The target is a TetR family transcriptional regulator from Rhodobacterales.

Target sequence: MGSQAAYEVLNQDQHAPACHQAEEKRHVPQQARKRTKHEISRDKSISLIKDATTDLFIERGYHNCHIEAIARALGMTKGAVYHYFASKDEIILSLLQDIDTRIFEALDRVEGNSTPTATQRLLAFLHAQAAYAVQNPKAFTMLVLCSFSFAGDDSPVAECVRAIFERQETIIGEILAEGVASAEFARDIVPATLARSIVGAYAGNVVAWQRSGFDPAVGRALVAELRAMILARIRPT

Starting minibinder sequence: SEERRRREMKELKRAAREFKAVLEKAKSGKLTADELAQAYQILDDAMFVPPHNESLKKMAALLFSGQVAEGIDLAQRVIDLPD

Computed backbone of the complex, before any changes:
């Protein structure tokens, strides 16, 4: 159970950046309580602001995504947006925290009598990432764009972006290292380097897919090609 | 809409037949890397053609948990659905 072992490490939050702290809101006693009218209205407003921010960020980039433009897109005043978020970066951090939670919750576990090979664990992880991207194409595009907008920055946003990519690289790197150690994968693999290349490749695929207008035929072809490239690389000689 | 429903059912049945073939190979033991790739190709292709991929996800879960006979039965039930 390599997938479960990697999942357990991630769930321990040992190296989680500040962006994971929003998860504490889920401590609800014995049963989920009904949300009040105010809570539903607040949640709706927060969701609308985050969606508008995502759209504008993708369309115009970080520097041209202003609170005023977000407010205008929603028919809200600038002050109304500030009621929910103190800054543009706070909106972006909240979006990244959602992405981090959902990317790693989508990871499937292998159960039963079978012991997954390193190949099976790797393909399962890549499938889970692809499934998340298909369900959340704009969110994943924004994550990739943030890695450029916040490069070299020392903010909570920058740390959250780095942690999300590093966690993916760590998971894949551990699977690759196991496959190399067991002779399942080619001996010349440097696990950390190949993991970084794989994460970079699927991030690049998300950008290419966004440029196609998220065309399903393009997305399908990109997933298939990346899987083929990885399988060819890991095959022992 | 009736034309779309018919097309989606035809595609689901085609995918179920392909998945059944993978499940039949798995009866004899552990899947090869190529067979795993084929299973994920079927699943990944189905992600881009909503909303019928739930049966394929269940077949995959049965395959990966070693419940191959149950997976074959599910695939056959999908193949046998009325058009």
């Amino acid at each position: 159970m390599g997938s479960q072992a990697a999942y357990e490490v991630l769930n321990q939050d040992q190296h989680a950046p500040a962006c994971h702290q929003a998860e504490e809101k889920r401590h609800v006693p014995q049963q989920a309580r009904k949300r009040t009218k105010h809570e539903i209205s607040r949640d709706k407003s927060i969701s609308l602001i985050k969606d508008a921010t995502t759209d504008l960020f993708i369309e115009r980039g970080y520097h041209n995504c202003h609170i005023e433009a977000i407010a205008r897109a929603l028919g809200m005043t600038k002050g109304a947006v500030y009621h929910y978020f103190a800054s543009k970066d706070e909106i972006i951090l909240s979006l990244l925290q959602d992405i981090d939670t959902r990317i790693f919750e989508a990871l499937d576990r292998v159960e039963g009598n079978s012991t997954p090979t390193a190949t099976q664990r790797l393909l399962a992880f890549l499938h889970a990432q692809a499934a998340y991207a298909v369900q959340n194409p704009k969110a994943f595009t924004m994550l990739v764009l943030c890695s450029f907008s916040f490069a070299g920055d020392d903010s909570p946003v920058a740390e959250c972006v780095r942690a999300i990519f590093e966690r993916q690289e760590t998971i894949i790197g551990e699977i690759l290292a196991e496959g190399v150690a067991s002779a399942e994968f080619a001996r010349d693999i440097v696990p950390a380097t190949l993991a970084r290349s794989i994460v970079g490749a699927y991030a690049g695929n998300v950008v290419a897919w966004q440029r196609s207008g998220f065309d399903p035929a393009v997305g399908r072809a990109l997933v298939a090609e990346l899987r083929a490239m990885i399988l060819a690389r890991i095959r022992p000689t | 809409s009736e034309e779309r429903r018919r097309r989606e059912m035809k595609e689901l049945k085609r995918a179920a037949r392909e998945f059944k073939a993978v499940l039949e190979k798995a009866k004899s033991g552990k899947l090869t890397a190529d067979e795993l790739a084929q299973a994920y190709q079927i699943l990944d292709d189905a992600m881009f053609v909503p909303p019928h991929n739930e049966s394929l996800k269940k077949m995959a879960a049965l395959l990966f948990s070693g419940q191959v006979a149950e997976g074959i039965d599910l695939a056959q039930r999908v193949i046998d659905l009325p058009d």

All structures and binding outcomes here are computed predictions, not measurements.

Trial 1 makes two edits to the binder, D34→I and S65→H, and predicted affinity is essentially unchanged. Position 34, in helix 2, gives up its salt bridge to target R235. In helix 3, H65 rests against target V110 and forms a backbone hydrogen bond with target S114, and the binder shifts. These changes may offset each other. The starting design remains the parent sequence, the best so far and the basis for further edits.

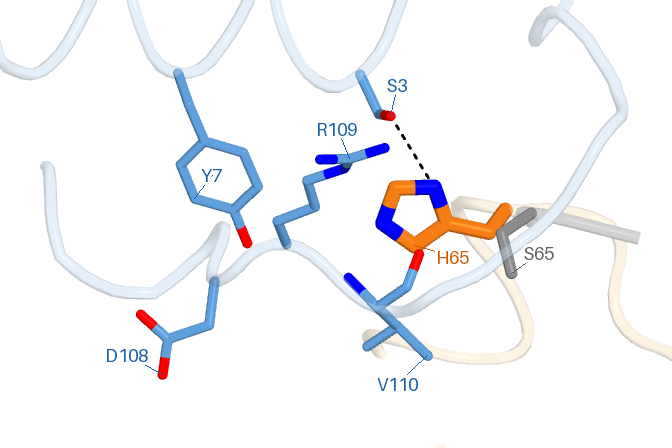
S65→H near target R109 and V110, with the old binder overlaid on the new pose (old side chain gray, new orange, target residues blue). These views use one predicted model apiece and draw its polar contacts as dashes; the text goes by what most predictions agree on, which may be fewer bonds.

Trial 2, Q41→E, is predicted to bind more weakly. Binder Q41 lies against target R227, whereas the glutamate hardly reaches it, despite their opposite charges. Nearby, binder D44 loses its hydrogen bond to target H127, so the added acid may disturb an existing polar network.

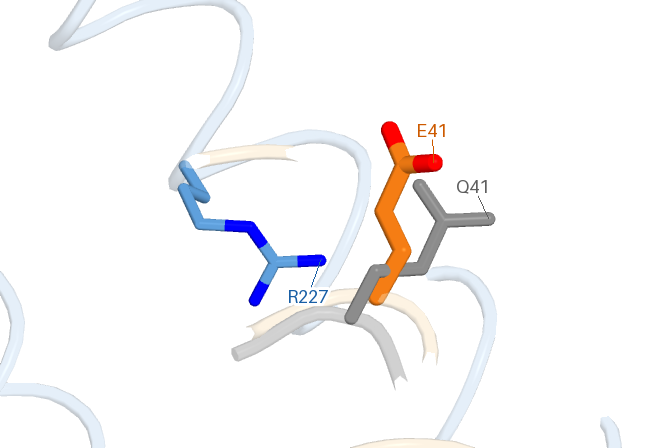
Q41→E beside target R227.

Trial 3 combines L43→P, F48→M and S65→L, for a large predicted loss. The variant cannot be placed reliably on the target. In the parent sequence, F48 nestles among target V134, W209, P216, G219, R220 and V223. Removing that ring could be costly, as could putting proline inside helix 2, but the effects cannot be separated.

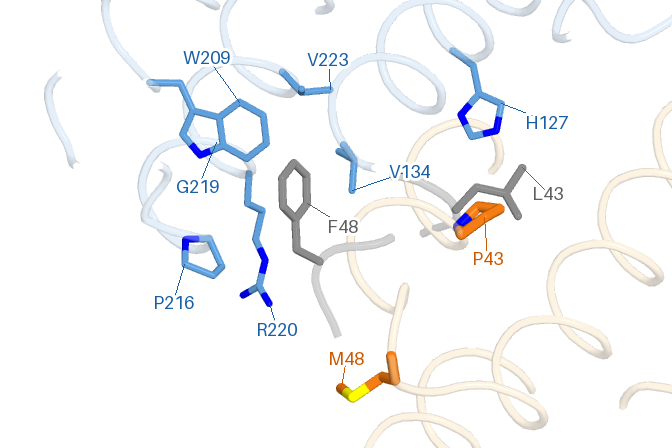
F48→M and L43→P overlaid on the parent pose, near target H127, V134, W209 and V223.

In trial 4, M47→L, predicted affinity increases. Leucine keeps methionine's contacts with target H127, A130 and A131, though not V134. Its compact, less flexible side chain may settle more readily against the small alanines of this target helix. The variant becomes the parent sequence.

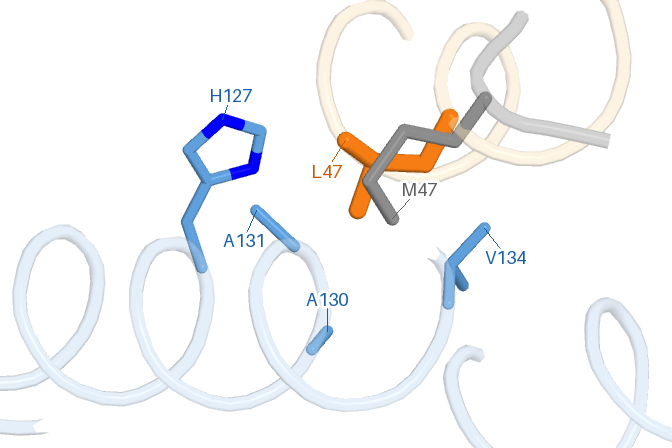
M47→L with target H127, A130, A131 and V134.

Trial 5 introduces L43→V, F48→D and A61→W, and is far inferior by the score. No dependable pose emerges. Aspartate at binder position 48 would put a charge in the largely nonpolar site around target W209, a plausible penalty, although the other two edits may contribute.

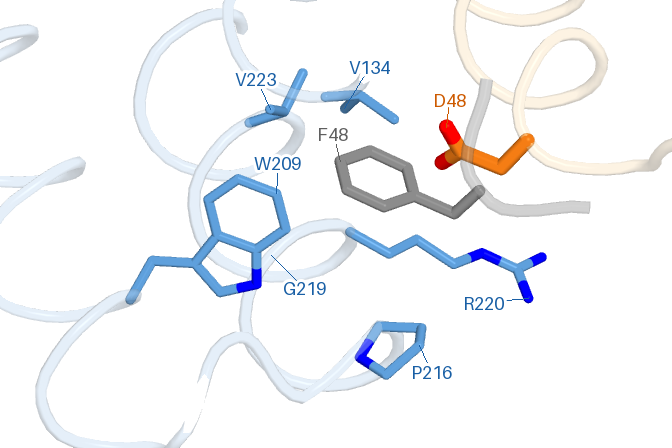
F48→D overlaid on the parent pose, among target V134, W209, P216 and V223.

With A37→W, F48→I and E54→A in trial 6, predicted affinity decreases sharply. Again the complex cannot be modeled with confidence. Isoleucine is nonpolar but lacks phenylalanine's broad, flat face, and tryptophan at binder position 37 might crowd target L123, R227 and L231. Neither explanation is tested alone.

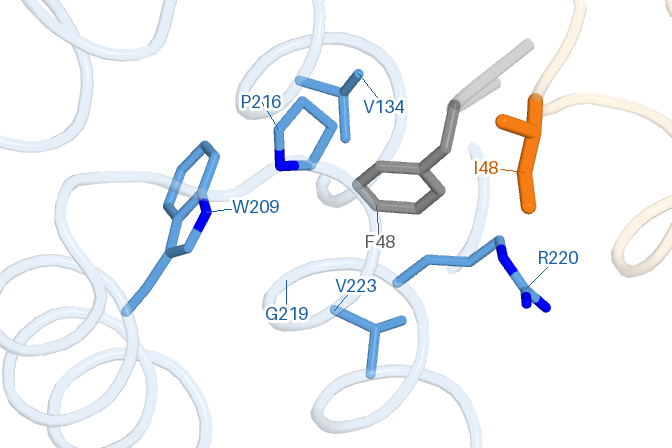
F48→I with target V134, W209, R220 and V223.

Trial 7, L47→S, brings a predicted loss. Where leucine sits snugly against target H127, A130 and A131, serine only grazes that helix. A small polar side chain probably leaves this surface poorly covered, and the parent sequence keeps L47.

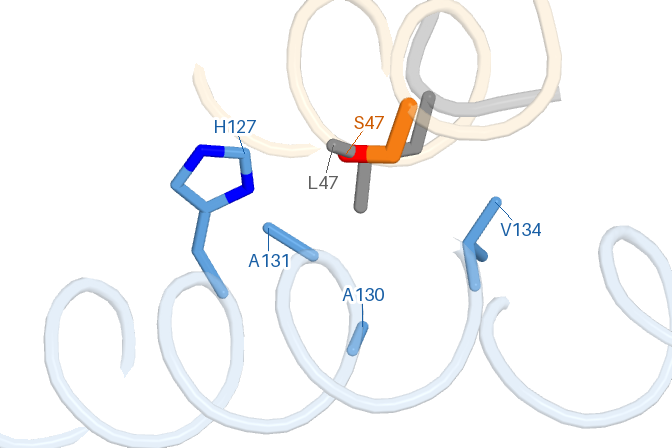
L47→S opposite target H127, A130, A131 and V134.

Trial 8 pairs K57→D with F64→M, both in helix 3, and is predicted to bind more tightly. Neither residue at position 57 makes a lasting target contact. Binder F64 touches target Q120 and has a backbone hydrogen bond with S114; M64 instead lies against target V110 and A124. The pose shifts, binder H52 meets target Q135, and binder R14 is no longer close to the like charge of target R220. A better fit or less repulsion could explain the gain. Both edits are carried forward.

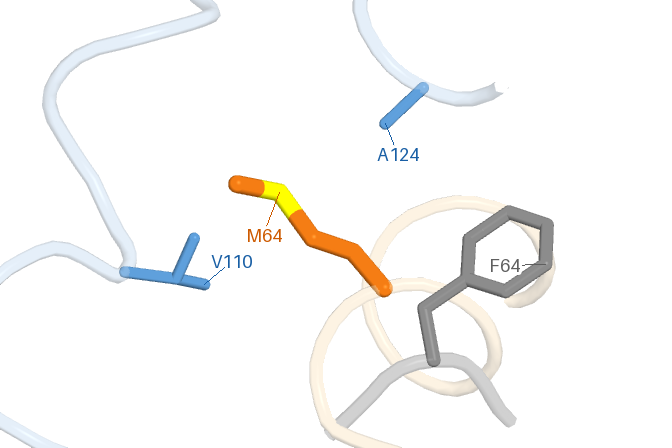
F64→M near target V110 and A124, with the old binder overlaid on the new pose.

Trial 9 makes V49→L in a loop, L62→K in helix 3 and G71→A in helix 4, giving a predicted gain. None of these positions steadily touches the target before or after, yet binder M64 adds a contact with target H127 and a backbone hydrogen bond with target Q120. The effect may be indirect: alanine, for example, favors a helix more than glycine does. All three edits enter the parent sequence.

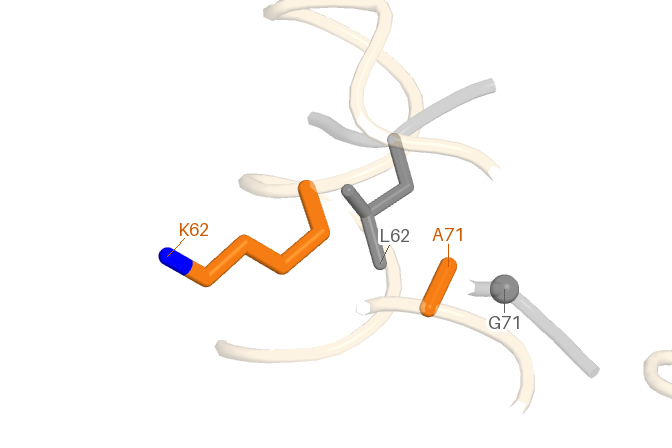
L62→K and G71→A, with no target residue near enough to draw.

Trial 10, L63→V, is predicted to bind much more weakly. Position 63 retains its backbone hydrogen bond with target Q120, but binder M64 loses its own, along with its contact with target H127. Valine is shorter and branches close to the backbone, which suits helices poorly, so it may displace its neighbor.

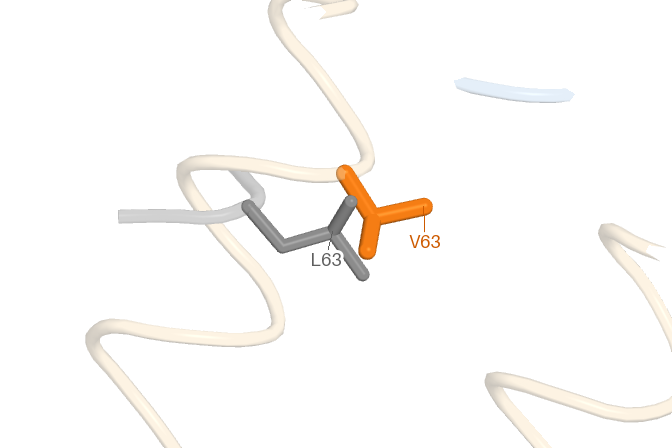
L63→V, with no target residue within drawing range.

Trial 11 tries A37→S, L43→I and L63→I, and predicted affinity decreases greatly. Contacts at the edited positions change little, but binder M64 loses the same two interactions as in trial 10. Isoleucine shares valine's β-branching, which suggests that this shape is unfavorable at position 63, though the accompanying edits may also matter.

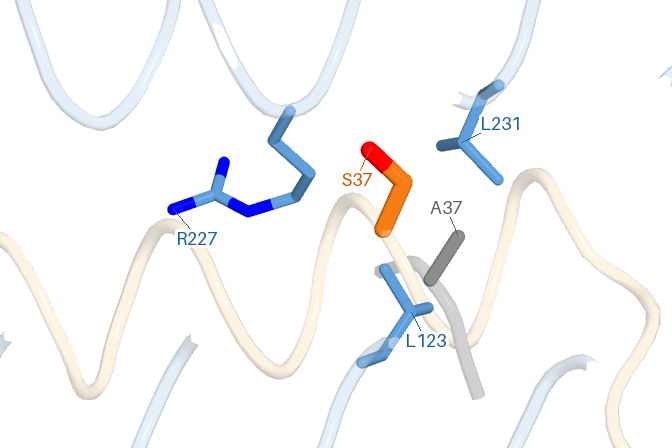
A37→S near target L123, R227 and L231.

Trial 12, L47→Y with M64→I, is inferior by the score. The bulkier tyrosine trades target A130 for V134. Isoleucine still meets target R109, V110 and A124 but not H127, and binder positions 63 and 64 both lose their backbone hydrogen bonds with target Q120. Methionine's reach and flexibility may matter here, although either edit could be responsible.

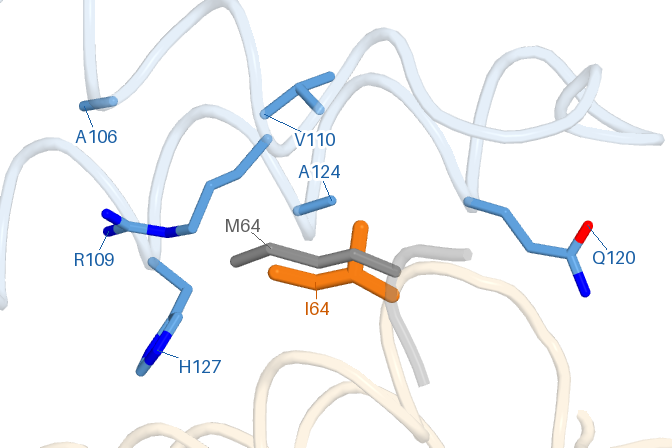
M64→I among target R109, V110, Q120, A124 and H127.

In trial 13, L36→F and A61→G produce a large predicted loss. Phenylalanine touches target Q120 as leucine does, while glycine gives up a faint contact with target R109. Binder M64 also parts from target H127. Glycine may loosen helix 3, but these modest changes do not explain the size of the loss.

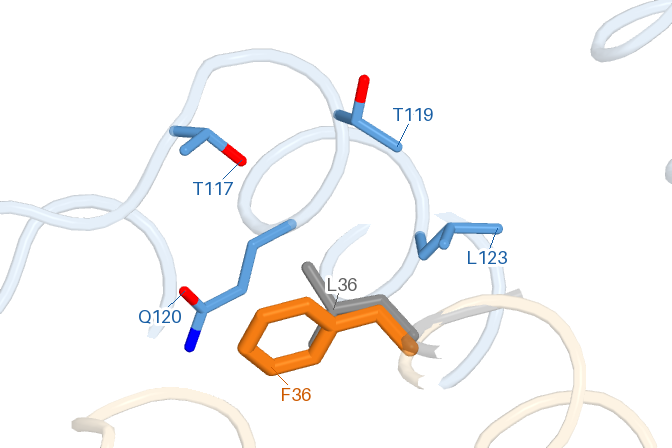
L36→F beside target T117, T119, Q120 and L123.

Trial 14 changes helix 2 with Y40→L, Q41→E and D44→E, and is predicted to bind far more weakly. Binder E41 gains a salt bridge to target R227, and E44 preserves aspartate's links to target H127 and R227. However, the smaller residue at position 40 no longer reaches target A124, and both backbone hydrogen bonds with target Q120 disappear. An extra salt bridge apparently cannot make up for a poorer overall fit.

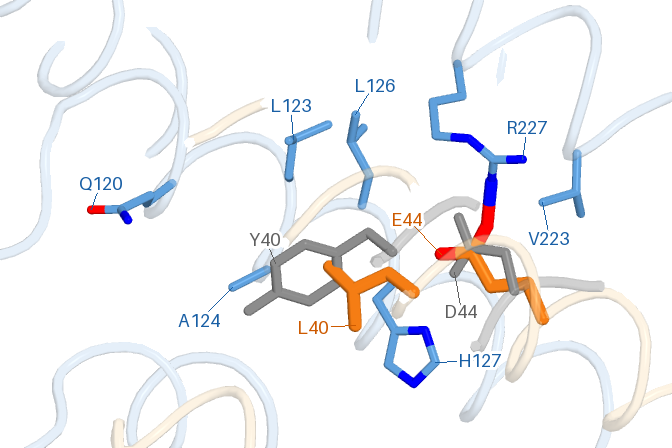
D44→E and Y40→L with target L123, A124, H127, V223 and R227.

For trial 15, D57→E, predicted affinity decreases. Aspartate only brushes target Q135, and the longer glutamate only brushes target H127 and A131. These contacts offer no clear explanation.

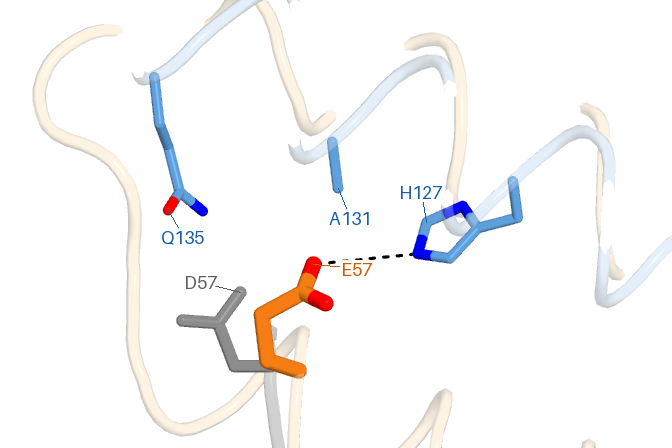
D57→E near target H127, A131 and Q135.

Trial 16, D44→P, is far inferior by the score and yields no trustworthy pose. Binder D44 hydrogen bonds to target H127, rests on V223 and forms a salt bridge with R227. Proline can supply neither polar interaction and probably distorts helix 2 as well.

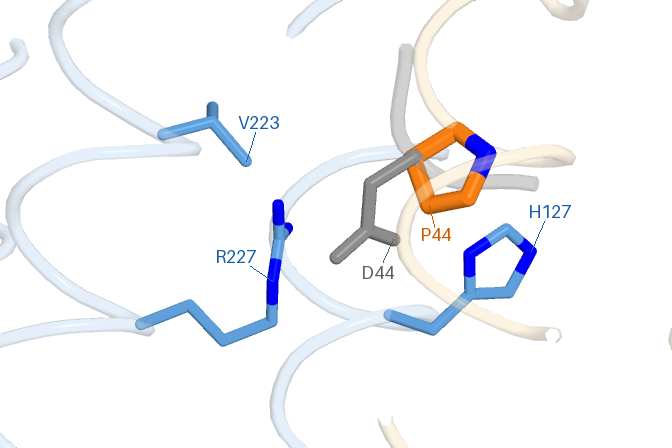
D44→P overlaid on the parent pose, with target H127, V223 and R227.

The best design overall comes from trial 9. It carries M47→L, V49→L, K57→D, L62→K, F64→M and G71→A, and is predicted to bind far more tightly than the starting design.

Final sequence: SEERRRREMKELKRAAREFKAVLEKAKSGKLTADELAQAYQILDDALFLPPHNESLDKMAAKLMSGQVAEAIDLAQRVIDLPD

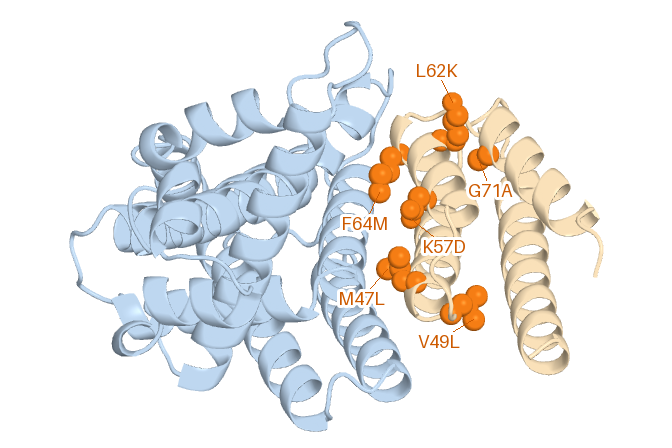
The final complex, with the target pale blue, the binder pale orange and side chains that differ from the start as orange spheres.

Against this target, the predictions favor a binder that presents well-fitted nonpolar side chains around a central acid on helix 2. Binder D44 links target H127 and R227, Y40 covers target L123, A124 and H127, and the aromatic F48 fills the site around target W209 and V223. The case for Y40 and F48 rests on their contacts and on combined edits, since neither is changed alone. Position 47 favors a medium-sized aliphatic residue, with leucine preferred to methionine or serine. Binder L36, Q41, D45 and H52 extend the interface to target Q120, R227, R220 and Q135, respectively.

On helix 3, the favored arrangement is leucine at 63 beside a flexible methionine at 64. Both form backbone hydrogen bonds with target Q120, and the methionine reaches target R109, V110, A124 and H127. The predictions argue against proline in helix 2, β-branched residues at 63, a small polar residue at 47, glutamate at 41 or 57 and, less certainly, giving up the ring at 48.